The binder, a nanobody, covers a patch of strands and neighboring loops on its target, a DUF2794 domain-containing protein from Rhodobacter capsulatus. All structures and binding effects here are computed, not measured in a laboratory.

Target sequence: MTLQPPTPFPGPAPAPAQVTFDRRELGAILAVYGRMVAMAEARDYALSFGREAAVFAILRRTMESPLYRLEKRPALRNRQGIYALIGAEGQVLKRGHELAPLLRVIERKLIRAVE

Starting nanobody: QVQLVESGGGLVQAGGSLRLSCAASGNISSINLVGWYRQTPGSQRELVATILRIGGDYAGNTNYVDSVKGRFTISGDNAKNTVYLQMSSLKPEDTAVYYCNLKQFRTGGGPSDEYWGQGTQVTVSS

Residues are numbered sequentially along each chain, not by an antibody scheme. Each step mutates the best design so far and is compared with it.

## Step 1: R106E

Q: The binder's Arg106, in CDR3, hydrogen-bonds through its backbone to target Arg69. What does reversing its charge do?

A: Predicted binding is about the same, and the mutation is not kept. Glu106 makes the same backbone bond, which probably explains why charge matters little.

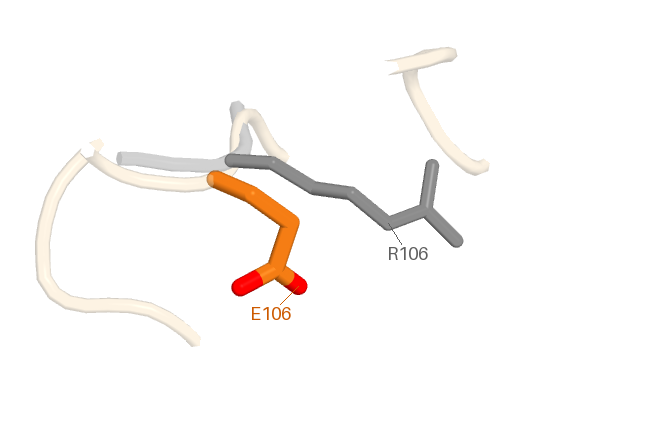
R106E, with the old side chain gray and the new one orange; target residues, blue in other close-ups, are too distant to appear. Dashes in these pictures mark polar contacts in a single prediction; some don't hold up in repeat predictions, and the text doesn't count them.

## Step 2: G110H

Q: Gly110 in CDR3 shares a backbone-to-backbone hydrogen bond with target Gly90. How does histidine fare here?

A: It brings a large predicted loss, so glycine stays. The variant cannot be placed reliably on the target. Such a close backbone approach may leave no room for a side chain.

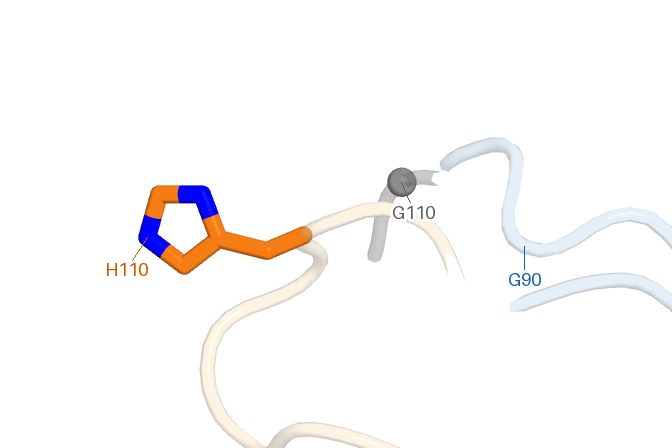
G110H beside target Gly90.

## Step 3: T50S

Q: Thr50 in CDR2 rests against target Met63. What happens when serine removes its methyl group?

A: Expected affinity hardly moves, and threonine stays. Ser50 has no consistent target contact, suggesting that this one is dispensable.

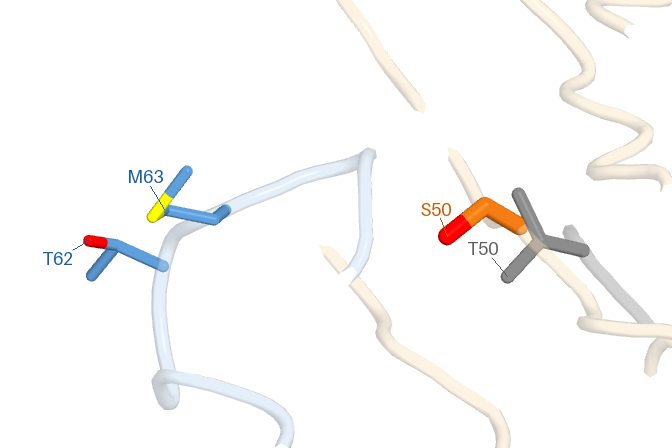
T50S with target Thr62 and Met63.

## Step 4: F105S

Q: Phe105 in CDR3 lies against target Ser65 and Pro66. What follows from a small, polar replacement?

A: Serine is predicted to destabilize the complex greatly and is discarded. No dependable binding arrangement emerges, probably because the broad ring is needed to seat CDR3 against this target loop.

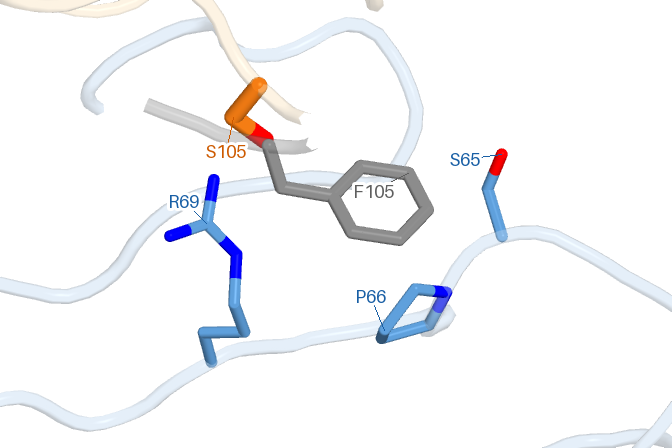
F105S laid onto the earlier design's pose, with target Ser65, Pro66 and Arg69.

## Step 5: T50F

Q: What if the binder's Thr50, next to target Met63, grows into phenylalanine?

A: The result is a large predicted loss, and threonine remains. Phe50 only grazes Met63. Binder Leu33 and Leu47 lose that methionine, and binder Asn63 loses its hydrogen bond to target Thr62. The ring likely crowds the loop, a cost that a new bond from binder Tyr37 to target Glu64 does not offset.

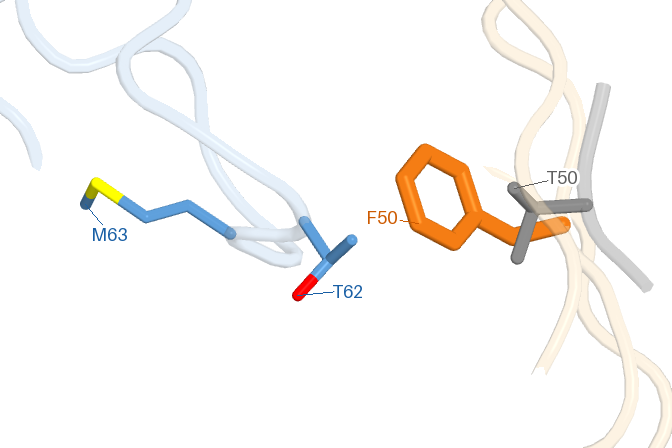
T50F with target Thr62 and Met63.

## Step 6: T107G

Q: Thr107 in CDR3 brushes target Arg69, Glu71 and Arg73. Does removing its side chain matter?

A: There is little predicted change, and the mutation is set aside. Gly107 skims the same residues, so the threonine side chain seems to contribute little in this design.

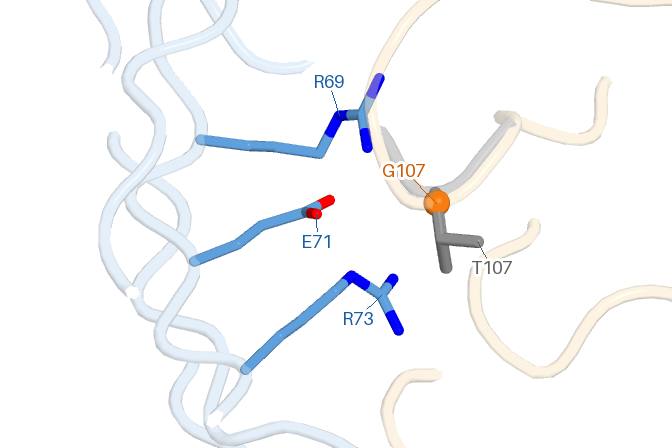
T107G near target Arg69, Glu71 and Arg73.

## Step 7: I54Y

Q: Ile54 in CDR2 sits on the target's strands at Ala46, Ser48 and Val55. How does tyrosine compare?

A: It is expected to reduce affinity and is dropped. Tyr54 holds Ala46 but loses Ser48 and Val55. A branched aliphatic side chain apparently fits this patch better than a long, flat aromatic one.

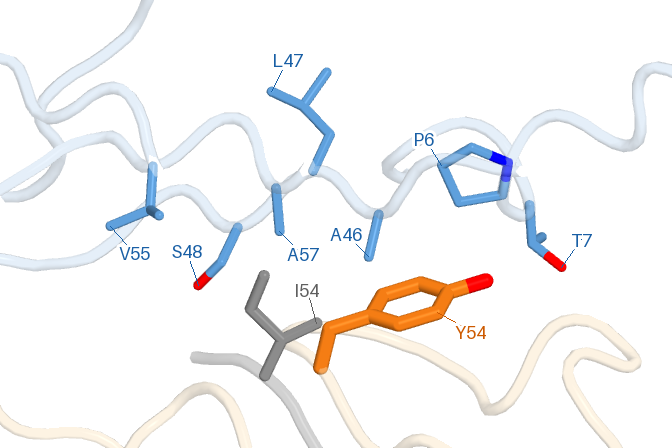
I54Y among target residues including Ala46, Ser48 and Val55.

## Step 8: K103R

Q: Lys103 in CDR3 hydrogen-bonds to target Ser65. What does arginine, also positive, do?

A: The swap is predicted to be roughly neutral, so lysine stays. Arg103 makes only glancing contact with Ser65, which suggests that the hydrogen bond itself is not essential.

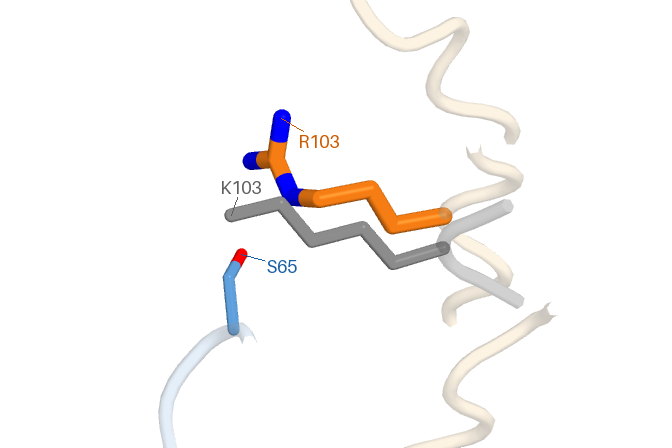
K103R beside target Ser65.

## Step 9: K103Q

Q: And if the binder's Lys103, bonded to target Ser65, becomes uncharged glutamine?

A: This is a predicted loss and is not kept. Gln103 finds no lasting partner on the target, and the bond from binder Asn63 to target Thr62 disappears. Since arginine is tolerated, positive charge or length may be what counts.

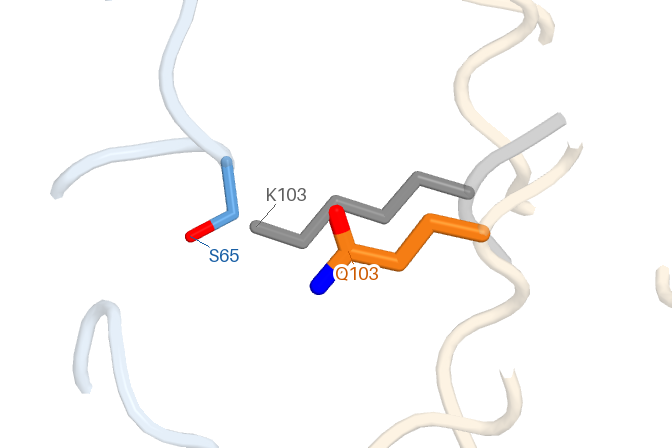
K103Q beside target Ser65.

## Step 10: R106K

Q: The binder's Arg106, with its backbone bond to target Arg69, now becomes lysine. What is the effect?

A: Computed binding is essentially level, and the starting design remains the best so far. The backbone bond persists, as with glutamate, again implying that the side chain is secondary.

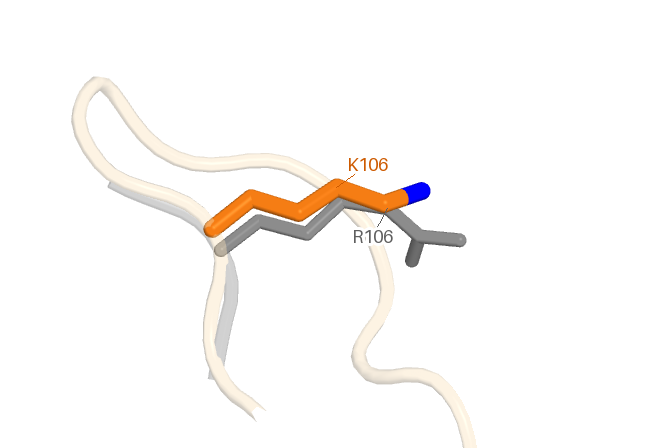
R106K, with no target residue near enough to be drawn.

## Step 11: L33F

Q: Leu33 in CDR1 touches target Met63 and Glu64. What comes of putting an aromatic ring here?

A: Phenylalanine is predicted to stabilize the complex, and L33F is carried forward. Phe33 lies along target Glu64, Ser65 and Pro66. Binder Leu52 meets target Leu59 and Pro66, and binder Asn61 also reaches Leu59. Meanwhile, binder Thr50 leaves target Met63, and binder Asn63 loses its bond to target Thr62. The Leu52 and Asn61 contacts also arise in neutral steps, so the ring's wider coverage of the loop is the likelier cause.

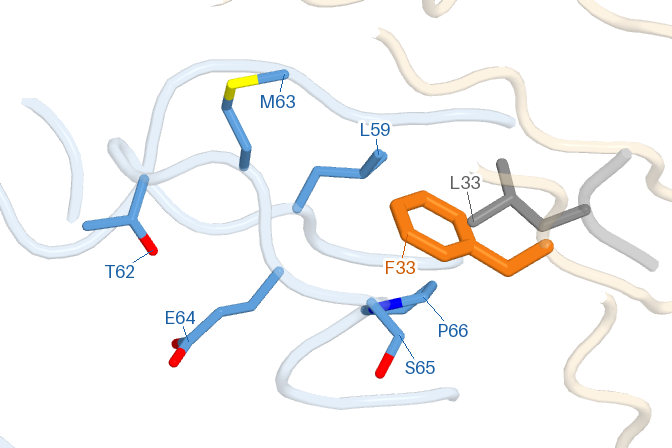
L33F with target Leu59 and the loop from Thr62 to Pro66.

## Step 12: I31L

Q: In the L33F design, Ile31 of CDR1 contacts target Val55. What does its isomer leucine do?

A: It gives a predicted gain and joins L33F in the best design so far. Leu31 leans on target Arg69 instead of Val55. Moving the branch outward may let it nestle against the nonpolar stretch of the arginine side chain.

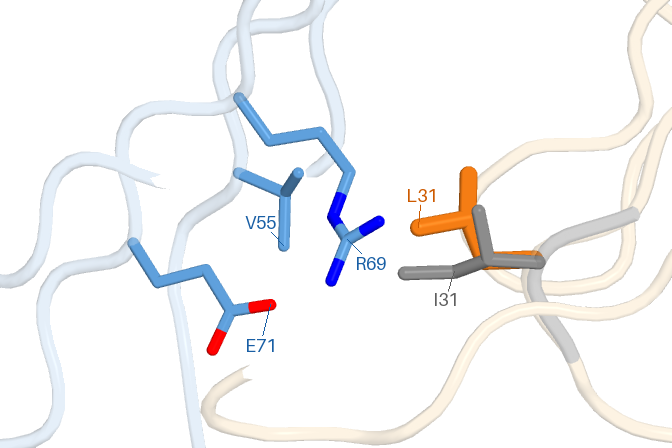
I31L with target Val55, Arg69 and Glu71.

## Step 13: G110S

Q: The binder's Gly110 pairs with the backbone of target Gly90. How does serine, much smaller than histidine, fare?

A: It is expected to reduce affinity sharply and is rejected. Again the binder has no well-defined placement. Even a small side chain may clash, or the loop may need backbone angles that favor glycine.

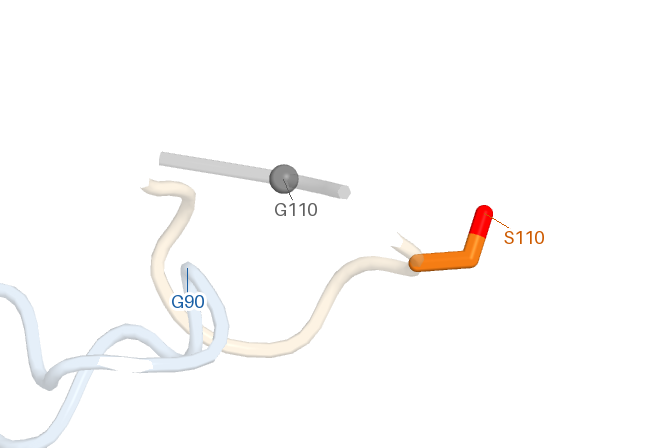
G110S laid onto the earlier design's pose, beside target Gly90.

## Step 14: G110W

Q: What if tryptophan, with its broad surface, replaces the binder's Gly110 opposite target Gly90?

A: Another large predicted loss follows, and glycine stays. The modelled arrangement is too uncertain to assign contacts. With small and large replacements both failing, glycine itself seems to be required.

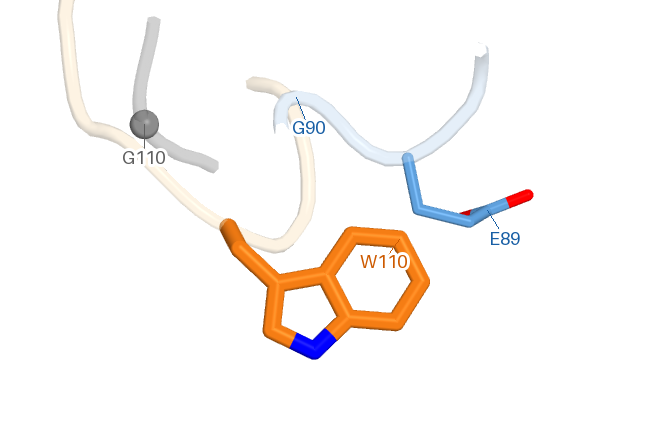
G110W laid onto the earlier design's pose, with target Glu89 and Gly90.

## Step 15: G55H

Q: Gly55 in CDR2 lightly contacts target Ser48. What does adding a histidine side chain do?

A: It is predicted to destabilize the complex severely and is not adopted. His55 merely skirts target Ser48, Phe49 and Gly50. These contacts do not explain the loss, though strain in the CDR2 backbone is possible.

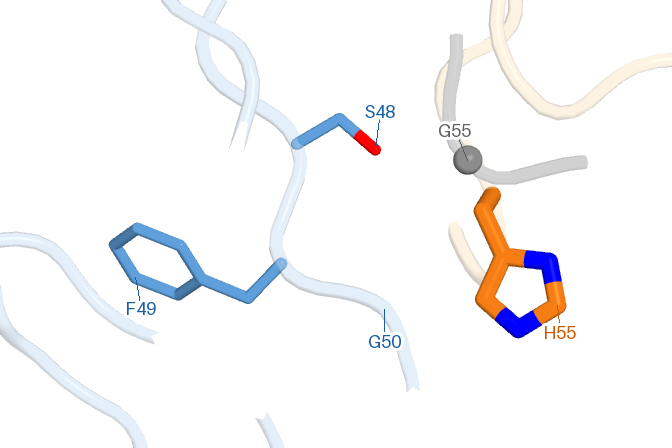
G55H near target Ser48, Phe49 and Gly50.

## Step 16: F33I

Q: The binder's Phe33 covers target Glu64, Ser65 and Pro66. What happens when isoleucine takes its place?

A: Predicted affinity is about equal, so phenylalanine stays. Ile33 touches target Met63 and Ser65, binder Asn63 loses Met63, and binder Lys69 comes near the like-charged target Arg61. Aromaticity thus seems unnecessary, and how a hydrophobic side chain fits the loop may matter more: both isoleucine and phenylalanine reach Ser65, unlike the original leucine.

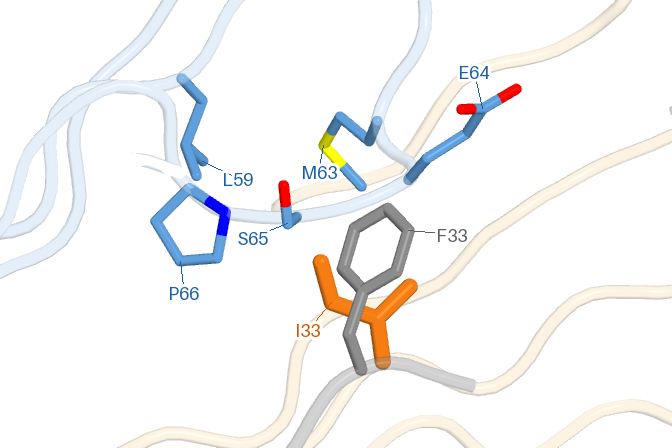
F33I with target Leu59 and the loop from Met63 to Pro66.

## What this target wants

The best design overall is I31L+L33F, a large predicted gain over the start, with a confidently modelled interface.

Final nanobody: QVQLVESGGGLVQAGGSLRLSCAASGNISSLNFVGWYRQTPGSQRELVATILRIGGDYAGNTNYVDSVKGRFTISGDNAKNTVYLQMSSLKPEDTAVYYCNLKQFRTGGGPSDEYWGQGTQVTVSS

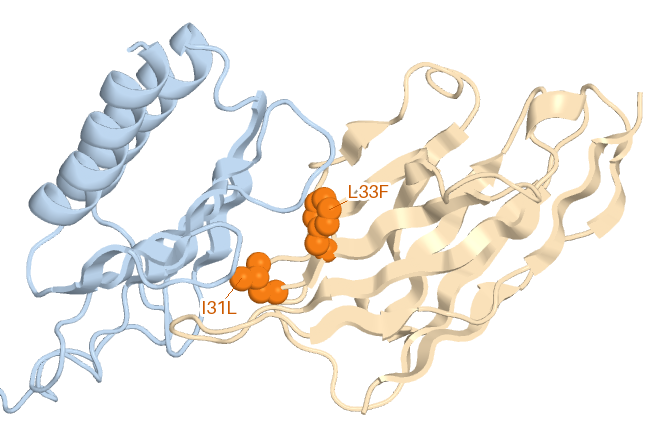
The final complex, with the target pale blue, the binder pale orange and the side chains of I31L+L33F as orange spheres.

The predictions favor hydrophobic cover for the target loop from Met63 to Pro66. On the binder, that means phenylalanine at 105 and phenylalanine or isoleucine at 33, supported by Leu47 and Leu52. Over the target's strands, they favor aliphatic side chains: leucine at binder position 31 against Arg69, and isoleucine at 54 against Ala46, Leu47, Ser48 and Val55.

Hydrogen bonds complete the modelled interface. Binder Asn61 bonds to target Asp44 and Tyr45, and binder Thr107 to target Arg73. The CDR3 backbone at Arg106, Gly108 and Gly110 engages target Arg69, Glu71, Arg95 and Gly90. Binder position 106 accepts either charge, while 103 does best with a long, positive side chain, although Lys103 is not among the final design's steady contacts.

The predictions also favor a small residue at binder position 50 and glycine at 55 and 110. They argue against aromatic bulk at 50 or 54, histidine at 55, glutamine at 103, serine at 105, and every side chain tried at 110.